The target is a glutaredoxin domain-containing protein from Bacillus, or possibly one domain of it. Its binding site is a helical surface and the loops beside it.

Target sequence: MKKIITVYGSDNCQFCIMLKIWLEKNGIKYAMKDVNQNDVKIEFQTYNAQGIPLIIIKDLETRTEQKIVGFNEERLKNAIIK

Starting antibody Fv: VH: QVQLQESGPGLVKPSETLSLTCTVSGFSSDLDMRHWVRQAPGKGLEWLGVIAQKLRTYYNTPFTSRLTISVDTSKNQFSLKLSSVTAADTAVYYCARVDDFYNIHWGQGTLVTVSS VL: EIVLTQSPDFQSVTPKEKVTITCRASQSVGSFLHWYQQKPDQSPKLLIKHASTLASGIPSRFSGSGSGTDFTLTINSLEAEDAATYYCQQNKWLPWTFGQGTKLEIK

The two are predicted to dock like this:
Amino acid sequence: MKKIITVYGSDNCQFCIMLKIWLEKNGIKYAMKDVNQNDVKIEFQTYNAQGIPLIIIKDLETRTEQKIVGFNEERLKNAIIK
Amino acid sequence: QVQLQESGPGLVKPSETLSLTCTVSGFSSDLDMRHWVRQAPGKGLEWLGVIAQKLRTYYNTPFTSRLTISVDTSKNQFSLKLSSVTAADTAVYYCARVDDFYNIHWGQGTLVTVSS
Amino acid sequence: EIVLTQSPDFQSVTPKEKVTITCRASQSVGSFLHWYQQKPDQSPKLLIKHASTLASGIPSRFSGSGSGTDFTLTINSLEAEDAATYYCQQNKWLPWTFGQGTKLEIK
């Protein structure tokens, strides 16, 4: 089972820091995109999300995409681990 | 219920190091963010810094050269050291933690006076 | 750094009246805005967490609203014991920041 995880966030966002800790604790590989960079900010805005962190989970087996806004441990477990 | 309690000397001499410990009782997670905040007499609240896990620290800009925050996981404690203190560092000092439900848990606060 | 600006700085109010205090953030904090009450020589007491959730043990005359950048604390029927200084605080962004405070006094 293979999932590609992208996180849109910022280093001074408290809940982005908590999310990174949770991902690393669970051995989950992810790509961090810093929304303070101009090209990332434009890309982030296309999702029309309420804020950061924004987690994009692409499931390569089912060819589906899920997005989660904010750090929610139970939603993240269900989307990534289960 | 998680509870936090600050402890340390209430009086510190100028130029010395202010040292405080926050003891956390009850359940806490290694995801928790552990913070220090202070309030000088007659003034507003001022955030000092945070430690995530054992190693990731973020300090408020005025304190980056004087502040150290550390964790002792064996005692479920985290600590504040503020070096080279002056009378301007007289304040009530609070510890706090943020849990994985985004709740802030505050300590009771402890007054530290910097005086000869 | 997120600047929180409260309004008014000071208000003298009559018991039983409705009081409204505002807090404006210089950029969005989502719902991670909290309200505290502080009486002289006491520690701050949490009133409202996450913009609108009443903290445990707080009377229902207190309420909070808003999200993003504009937030309001309301006291629907002021009591004499509500004379205090009120602070907003955000914890979405580091550093945490606090509003300058709003002092309420009883006429």
């Amino acid at each position: 089972m293979k999932k590609i995880i992208t996180v849109y966030g910022s280093d001074n966002c408290q809940f982005c820091i908590m999310l990174k800790i949770w991902l690393e604790k669970n051995g989950i590989k992810y790509a961090m995109k810093d929304v303070n960079q101009n090209d990332v900010k434009i890309e982030f805005q296309t999702y029309n999300a309420q804020g950061i962190p924004l987690i994009i989970i692409k499931d390569l087996e089912t060819r589906t995409e899920q997005k989660i806004v904010g750090f929610n441990e139970e939603r993240l477990k269900n989307a990534i681990i289960k | 219920q998680v509870q936090l309690q600050e402890s340390g000397p209430g009086l510190v001499k100028p130029s010395e190091t202010l040292s405080l410990t926050c003891t956390v009782s009850g359940f806490s997670s290694d995801l928790d963010m552990r913070h220090w905040v202070r309030q000088a007499p007659g003034k507003g609240l001022e955030w000092l810094g945070v430690i995530a896990q054992k190693l990731r620290t973020y300090y408020n800009t005025p304190f980056t050269s004087r502040l150290t925050i550390s964790v002792d996981t064996s005692k479920n404690q985290f600590s504040l050291k503020l070096s080279s203190v002056t009378a301007a560092d007289t304040a009530v000092y609070y510890c706090a933690r943020v849990d994985d439900f985004y709740n802030i848990h505050w300590g009771q606060g402890t007054l530290v006076t910097v005086s000869s | 750094e997120i600047v929180l600006t409260q309004s008014p700085d000071f208000q003298s109010v009559t018991p039983k009246e409705k009081v409204t205090i505002t807090c404006r953030a210089s950029q969005s904090v989502g719902s991670f805005l909290h309200w505290y009450q502080q009486k002289p020589d006491q520690s701050p007491k949490l009133l409202i967490k996450h913009a609108s959730t009443l903290a445990s043990g707080i009377p229902s005359r207190f309420s909070g609203s808003g999200s993003g950048t504009d937030f309001t604390l309301t006291i629907n029927s002021l009591e004499a014991e509500d004379a205090a200084t009120y602070y907003c605080q955000q914890n979405k962004w580091l550093p945490w920041t606090f509003g300058q405070g709003t002092k309420l006094e009883i006429k």

All structures are computed rather than measured, as is every verdict on whether a mutation strengthens, weakens or maintains binding. Numbering is sequential along each chain. Antibody residues are marked heavy or light, and all others are the target's. Each variant is made from and compared with the parent sequence, the best design up to that point.

## Variant 1: light 94

Light Leu94, in CDR-L3, shares a backbone hydrogen bond with target Asn12. How does light p.Leu94Val affect the thermodynamic favourability of binding?

Prediction: It goes down. The complex cannot be modelled reliably, but valine branches close to the backbone and may disturb that bond.

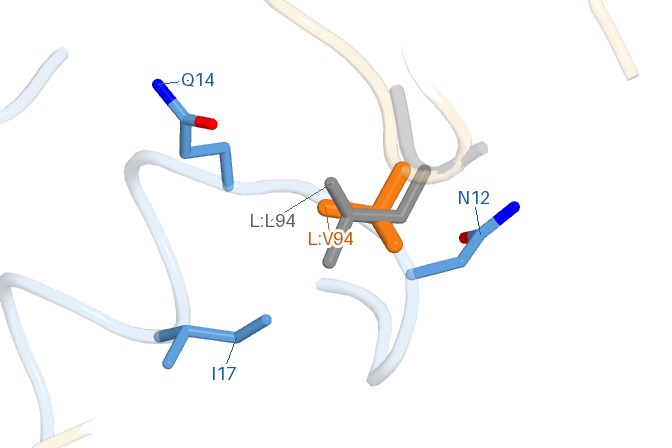
Light p.Leu94Val is shown near Asn12, Gln14 and Ile17, with the old side chain gray, the new one orange and target residues blue. Only one of the repeated predictions is pictured each time, with dashes for its possible hydrogen bonds; the text goes by what most predictions agree on, which may be fewer bonds.

## Variant 2: both CDR3 loops

Heavy Tyr102 touches target Phe15 and Phe71, hydrogen-bonding to the latter's backbone. Light Lys92 hydrogen-bonds to Gln14 and Ile52, and light Trp96 to Gln14. Is heavy p.Tyr102Phe + light p.Lys92Val + light p.Trp96His better, worse or a tie?

Prediction: Worse. No dependable binding geometry emerges. Losing the tyrosine hydroxyl may matter, but no mutation can be singled out.

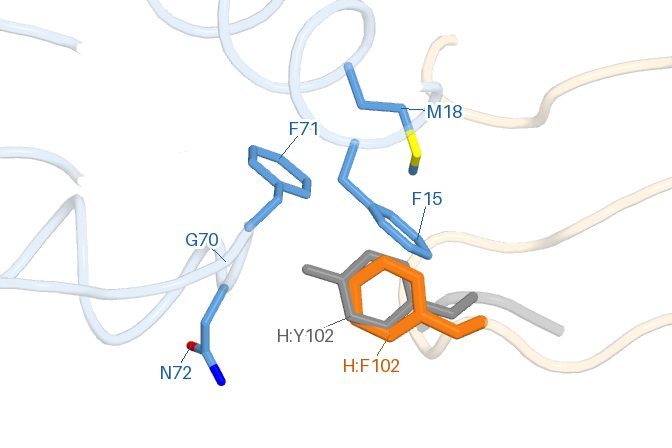
Heavy p.Tyr102Phe is shown with target Phe15, Met18 and Phe71.

## Variant 3: heavy 31 and 58, light 91

Heavy Leu31 rests against target Ile21 and Trp22, and heavy Tyr58 against Ile17. The backbone of light Asn91 hydrogen-bonds to Gln14. Does heavy p.Leu31Ile + heavy p.Tyr58His + light p.Asn91Val weaken the interaction?

Prediction: No, it is essentially unaffected, and the parent sequence stays. The isoleucine also reaches Phe71, the histidine shifts to Asn12, and the valine keeps the backbone bond.

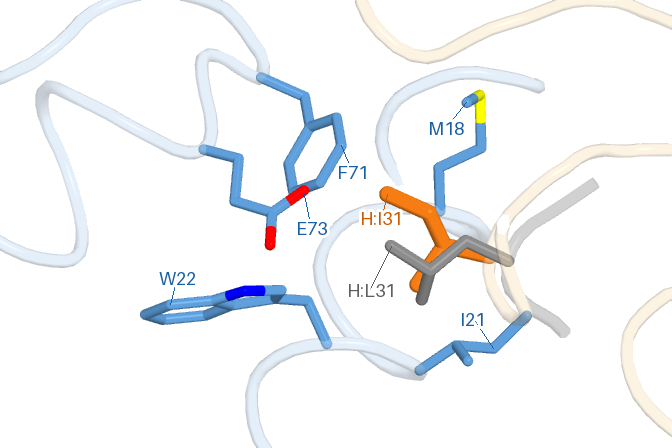
Heavy p.Leu31Ile is shown with target Ile21, Trp22 and Phe71.

## Variant 4: heavy 101

Heavy Phe101, in CDR-H3, has no lasting contact with the target. Does heavy p.Phe101Asn enhance affinity over the parent sequence?

Prediction: Yes, affinity is enhanced, and the mutation is carried forward. The asparagine makes no consistent contact either, although heavy Arg56 now meets Ile21. The contacts leave the gain largely unexplained; a polar residue may suit the loop better.

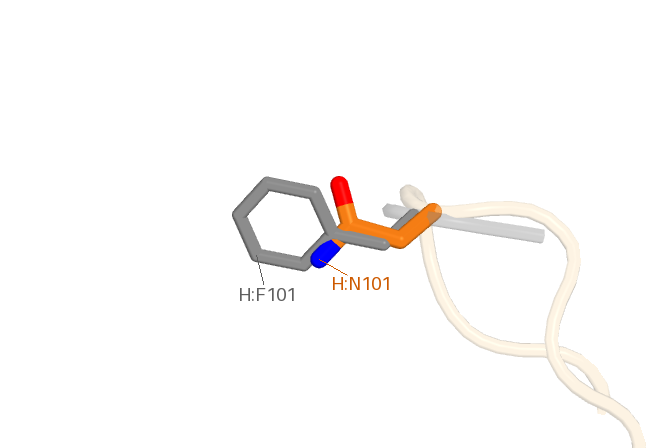
Heavy p.Phe101Asn is shown with no target residue close enough to draw.

## Variant 5: heavy 33, 58 and 98

Heavy Met33 lies against target Gln14, Ile17 and Met18. Heavy Tyr58 now touches Asn12, and heavy Val98 touches Gln14. Is complex formation favoured or disfavoured by heavy p.Met33Tyr + heavy p.Tyr58His + heavy p.Val98Met?

Prediction: Strongly disfavoured. The antibody's placement becomes uncertain. Two larger side chains near Gln14 could crowd the interface.

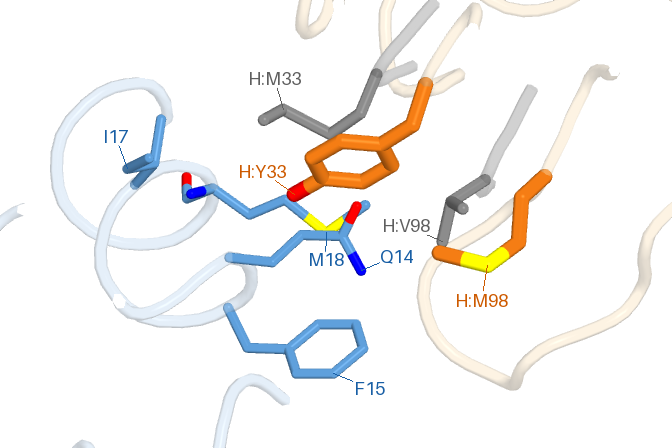
Heavy p.Met33Tyr + heavy p.Val98Met is laid onto the earlier design's pose beside target Gln14, Phe15, Ile17 and Met18.

## Variant 6: heavy 33

From CDR-H1, heavy Met33 spans Gln14, Ile17 and Met18 on the target helix. Is the heavy p.Met33Pro variant a stronger binder?

Prediction: No, it is far weaker, with no trustworthy model of the complex. Proline probably lacks the reach to cover this patch and may distort the loop.

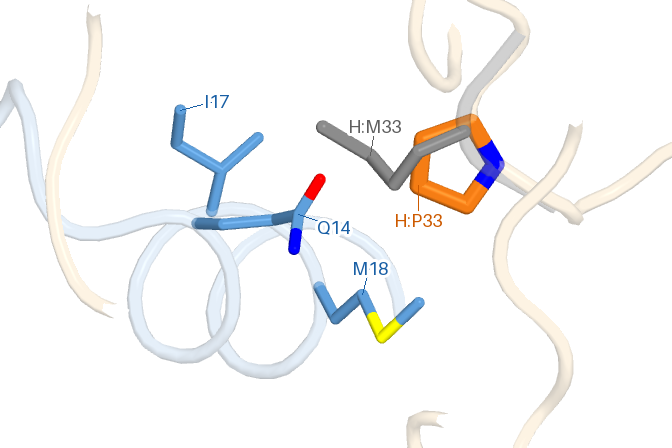
Heavy p.Met33Pro is laid onto the earlier design's pose beside target Gln14, Ile17 and Met18.

## Variant 7: light 91

Light Asn91 hydrogen-bonds to target Gln14 through its own backbone. What does light p.Asn91Ser do to the favourability of binding?

Prediction: It is about the same, and the mutation is not kept. Serine preserves the bond, as valine does in variant 3, suggesting that the side chain is secondary here.

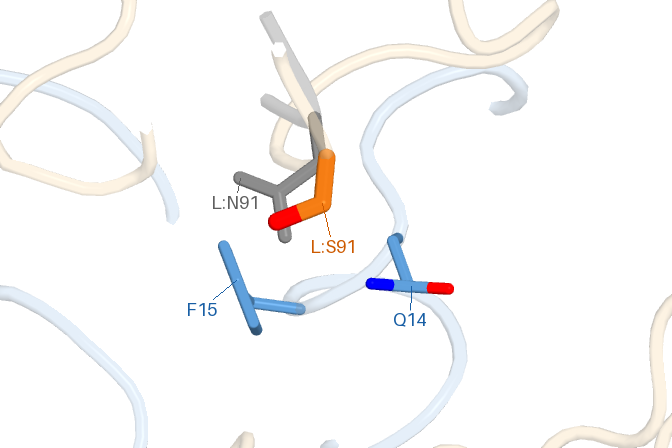
Light p.Asn91Ser is shown with target Gln14 and Phe15.

## Variant 8: heavy 52, 53 and 102

Heavy Ala52 grazes target Ile21, and heavy Gln53 rests on it. Heavy Tyr102 engages Phe15 and Phe71. Is heavy p.Ala52Val + heavy p.Gln53Ile + heavy p.Tyr102Gln better, worse or a tie?

Prediction: Worse. The valine meets Ile21, but the isoleucine disengages and the glutamine keeps only Phe15. Heavy His35 also loses its hydrogen bond to Gln14. Any of these losses could contribute.

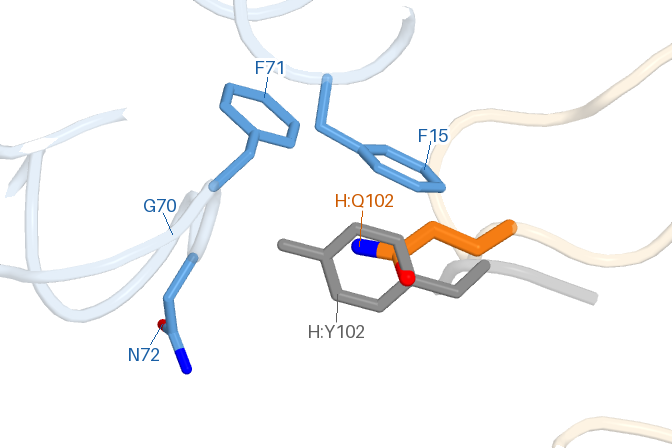
Heavy p.Tyr102Gln is shown with target Phe15, Gly70 and Phe71.

## Variant 9: heavy 35

Heavy His35, in CDR-H1, hydrogen-bonds to target Gln14. Does heavy p.His35Tyr weaken the interaction?

Prediction: Yes, greatly. No reliable bound structure results. Both chains surround Gln14, so there is probably too little room for the longer tyrosine.

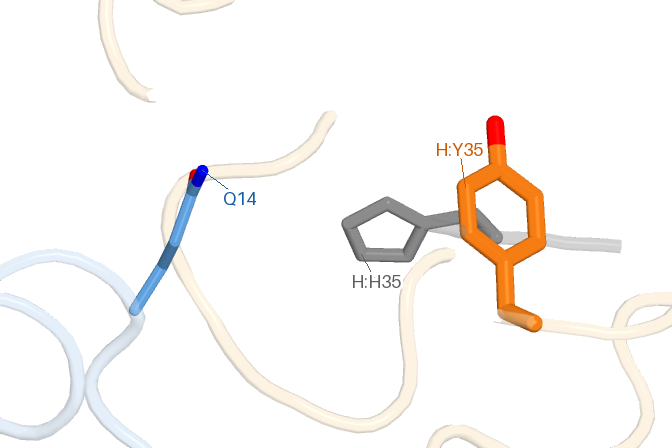
Heavy p.His35Tyr is shown with target Gln14.

## Variant 10: heavy 98 and 100, light 96

Heavy Val98 touches target Gln14, and light Trp96 hydrogen-bonds to it. Heavy Asp100 sits near Glu73, another negative charge. Does heavy p.Val98Ser + heavy p.Asp100Ala + light p.Trp96His enhance affinity?

Prediction: No, it is comparable, and the parent sequence stays. The serine loses contact, the alanine brushes Met18 and Phe71, and the histidine keeps the Gln14 bond. Relief of charge repulsion may offset the hydrogen bonds lost by heavy His35, heavy Tyr102 and light Asn91.

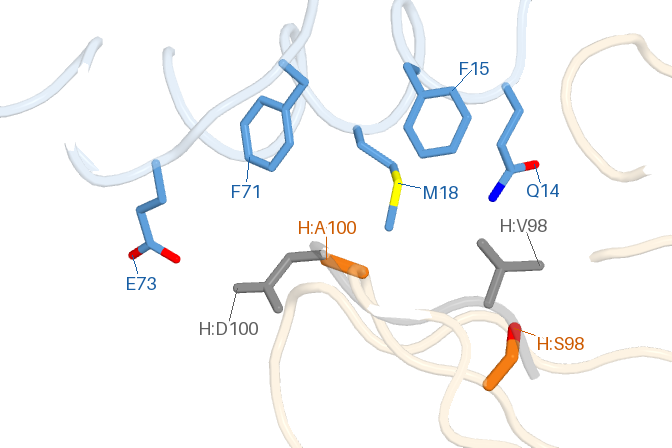
Heavy p.Val98Ser + heavy p.Asp100Ala is shown with target Gln14, Met18, Phe71 and Glu73.

## Variant 11: light 92

Light Lys92, in CDR-L3, forms a backbone-to-backbone hydrogen bond with target Gln14. Does light p.Lys92Leu favour or disfavour complex formation?

Prediction: Formation is strongly favoured, and this becomes the parent sequence. Leucine keeps the bond and settles against Phe15. Heavy Val98 also reaches Phe15, and light Trp93 reaches Ser10. A nonpolar side chain is probably easier than a charged one to bury on this hydrophobic surface.

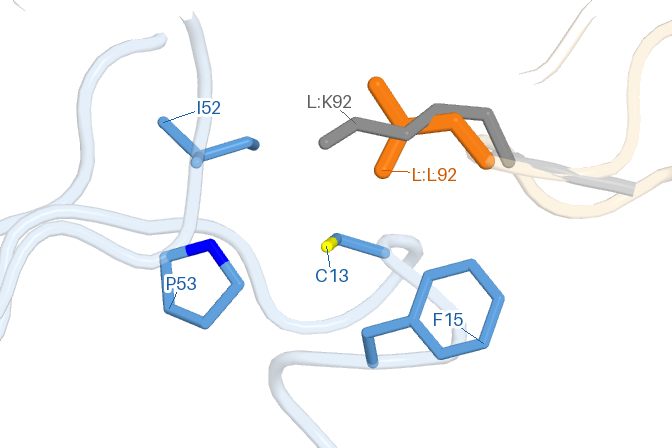
Light p.Lys92Leu is shown with target Cys13, Phe15, Ile52 and Pro53.

## Variant 12: heavy 30, 56 and 102

Heavy Asp30 forms a salt bridge with target Lys25. Heavy Arg56 forms another with Glu24 and touches Ile21, while heavy Tyr102 contacts Phe15 and Phe71. Does heavy p.Asp30Leu + heavy p.Arg56Lys + heavy p.Tyr102Arg make a stronger binder?

Prediction: No, a weaker one. Both salt bridges disappear. The new arginine keeps Phe15 and the bond to Phe71's backbone, but it, heavy Leu31 and heavy Asp100 no longer pack against Phe71. Lost charge pairing and looser packing may share the blame.

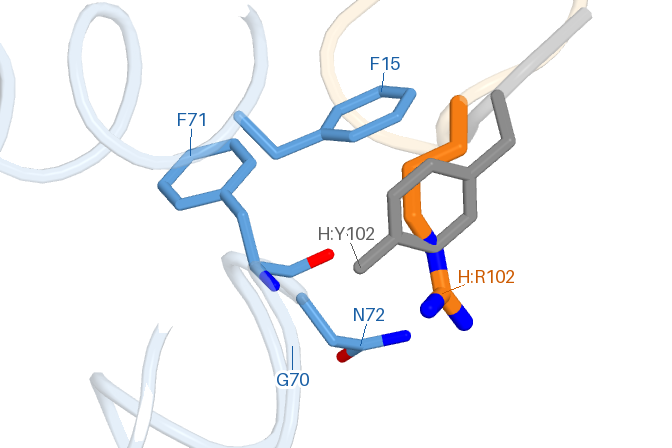
Heavy p.Tyr102Arg is shown with target Phe15, Gly70 and Phe71.

## Variant 13: heavy 31

Heavy Leu31 now covers a hydrophobic patch of target Met18, Ile21, Trp22 and Phe71. How does the favourability of binding respond to heavy p.Leu31Val?

Prediction: It goes down. The shorter valine loses Met18. That may outweigh the contacts gained by heavy Met33 with Met18 and by light Trp96 with Gln14.

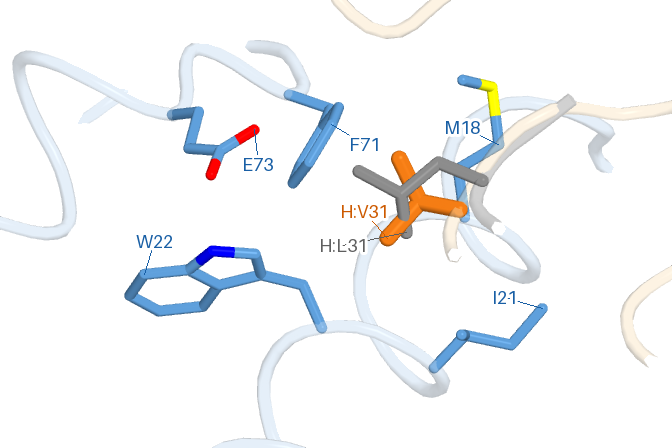
Heavy p.Leu31Val is shown with target Met18, Ile21, Trp22 and Phe71.

## Variant 14: heavy 56

Heavy Arg56, in CDR-H2, leans on target Ile21 and pairs with Glu24. Is heavy p.Arg56Trp better, worse or a tie?

Prediction: Worse. Tryptophan contacts Ile17 instead, while heavy Tyr58 loses that residue. The variant seems to give up a salt bridge for no net gain in packing.

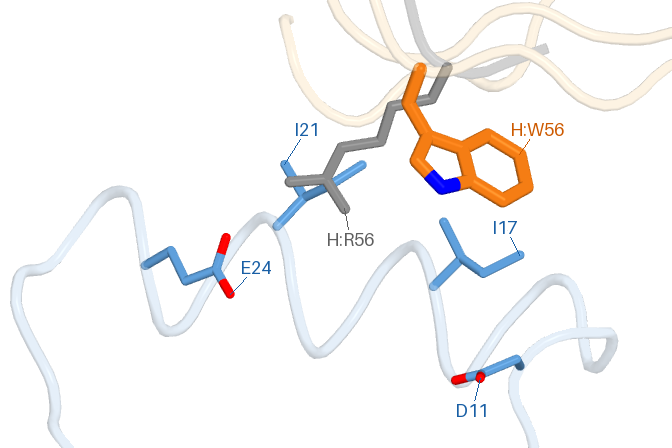
Heavy p.Arg56Trp is shown with target Ile17, Ile21 and Glu24.

## Variant 15: heavy 32

Heavy Asp32, in CDR-H1, makes no persistent target contact. Does heavy p.Asp32Val weaken the interaction?

Prediction: No, it is essentially unchanged, and the mutation is not kept. Valine skims Met18 and heavy Met33 gains contact there, perhaps balancing the lost salt bridge between heavy Asp30 and Lys25.

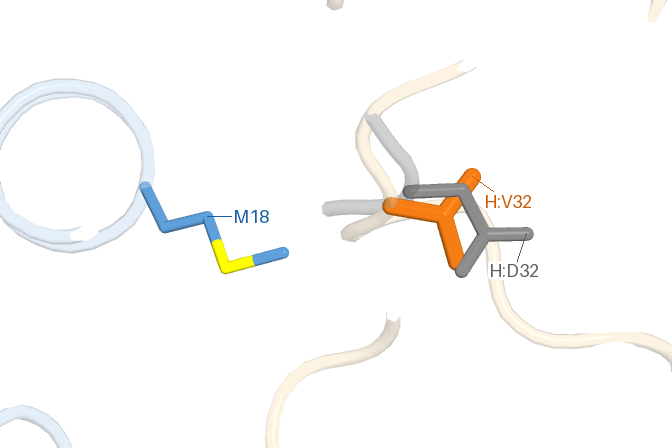
Heavy p.Asp32Val is shown with target Met18.

## Variant 16: heavy 31 and 54, light 32

Heavy Leu31 touches target Met18, Ile21, Trp22 and Phe71. Heavy Lys54 has no regular partner, and light Phe32 lies against Phe15. Does heavy p.Leu31Val + heavy p.Lys54Asp + light p.Phe32Tyr enhance affinity?

Prediction: Yes, it is enhanced, and all three mutations are carried forward. The valine gives up Phe71 but holds the rest, and its backbone hydrogen-bonds to Glu73. The aspartate meets Ile21, and the tyrosine retains Phe15. The salt bridges to Glu24 and Lys25 disappear, while the backbone of heavy Asp30 bonds to Lys25 and Glu73, despite the latter's like charge.

Since heavy p.Leu31Val alone does worse, the gain presumably depends on one or both of its companions, perhaps through a repositioned CDR-H1.

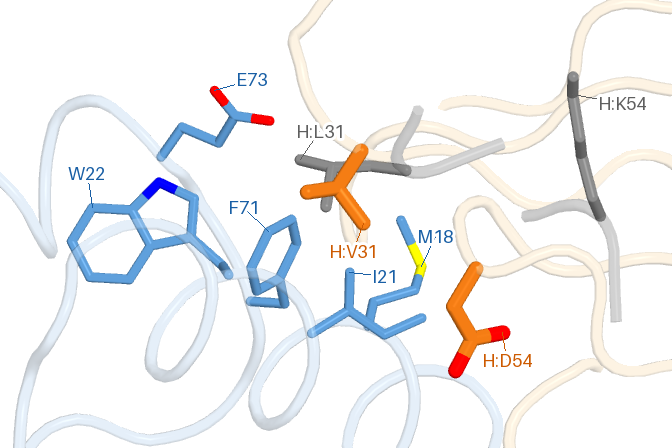
Heavy p.Leu31Val + heavy p.Lys54Asp is shown with target Met18, Ile21, Trp22 and Glu73.

## Variant 17: heavy 33

Heavy Met33 sits against target Gln14, Ile17 and Met18. Is complex formation favoured or disfavoured by heavy p.Met33Tyr alone?

Prediction: Strongly disfavoured. Tyrosine touches Met18 and Ile21, leaving Gln14 and Ile17. Light Trp96 gains a bond to Gln14, but heavy Asp30 loses its backbone bonds and heavy Val31 loses Met18. The rigid ring probably cannot fit where flexible methionine does.

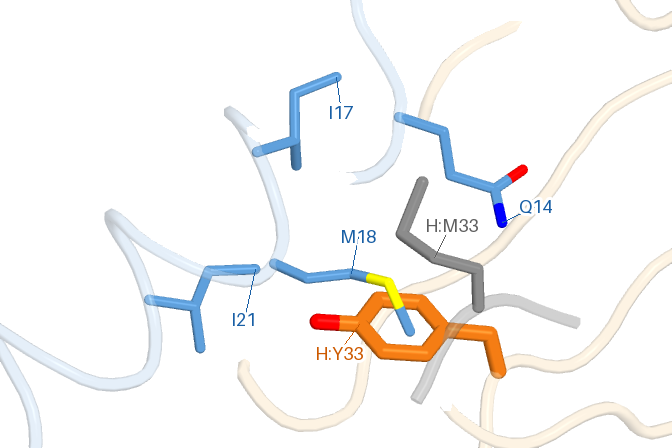
Heavy p.Met33Tyr is shown with target Gln14, Ile17, Met18 and Ile21.

## Variant 18: light 93

Light Trp93 covers target loop residues Ser10, Asn12, Cys13 and Ile52. Is the light p.Trp93Phe variant a stronger binder?

Prediction: No, it binds about as well, and the parent sequence stays. Phenylalanine retains Asn12 and Ile52, while heavy Val31 picks up Phe71. A smaller aromatic ring appears sufficient.

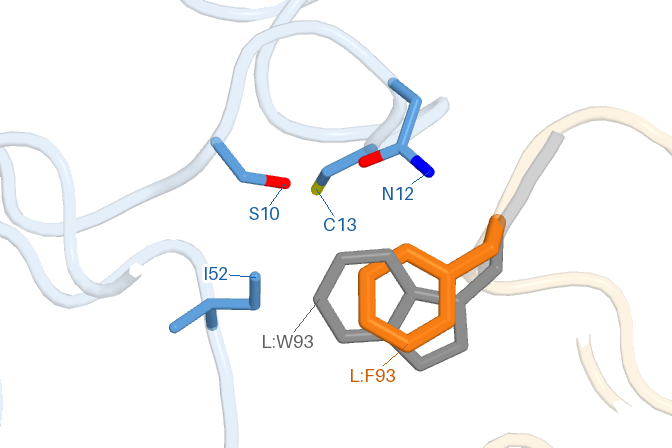
Light p.Trp93Phe is shown with target Ser10, Asn12, Cys13 and Ile52.

## Which design is best overall?

Variant 16 is best, and is predicted to bind far better than the start. It carries heavy p.Leu31Val + heavy p.Lys54Asp + heavy p.Phe101Asn + light p.Phe32Tyr + light p.Lys92Leu.

Final sequence: VH: QVQLQESGPGLVKPSETLSLTCTVSGFSSDVDMRHWVRQAPGKGLEWLGVIAQDLRTYYNTPFTSRLTISVDTSKNQFSLKLSSVTAADTAVYYCARVDDNYNIHWGQGTLVTVSS VL: EIVLTQSPDFQSVTPKEKVTITCRASQSVGSYLHWYQQKPDQSPKLLIKHASTLASGIPSRFSGSGSGTDFTLTINSLEAEDAATYYCQQNLWLPWTFGQGTKLEIK

In its confidently modelled interface, heavy Asn101 touches Phe15 and hydrogen-bonds to Phe71's backbone, a role that heavy Tyr102 plays in earlier designs.

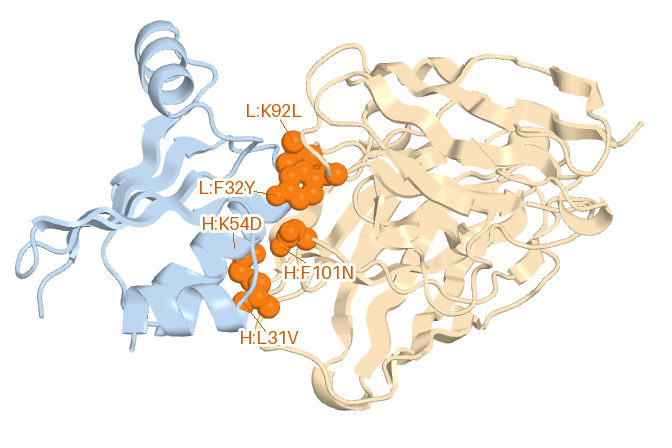
The whole final complex shows the target in pale blue, the binder in pale orange and side chains that differ from the start as orange spheres.

## What does this target want from a binder?

The predictions favour a close fit around target Gln14, with histidine at heavy 35, flexible methionine at heavy 33, and backbone hydrogen bonds from light 91 and 92. Leucine at light 92, beside the target's hydrophobic Phe15 and Ile52, gives the standout gain. Along the Asn12 loop, leucine is preferred to valine at light 94, and either tryptophan or phenylalanine serves at light 93.

The patch around Met18, Ile21 and Trp22 suits an aliphatic residue at heavy 31, whose best size depends on the accompanying mutations. Asparagine is preferred to phenylalanine at heavy 101, and every parent sequence has a CDR-H3 hydrogen bond to Phe71's backbone.

The predictions argue against tyrosine or proline at heavy 33, tyrosine at heavy 35 and tryptophan at heavy 56. Replacing heavy Tyr102 calls for caution: every such variant does worse, though none isolates the change. The salt bridges to Glu24 and Lys25 appear dispensable only when other contacts take their place.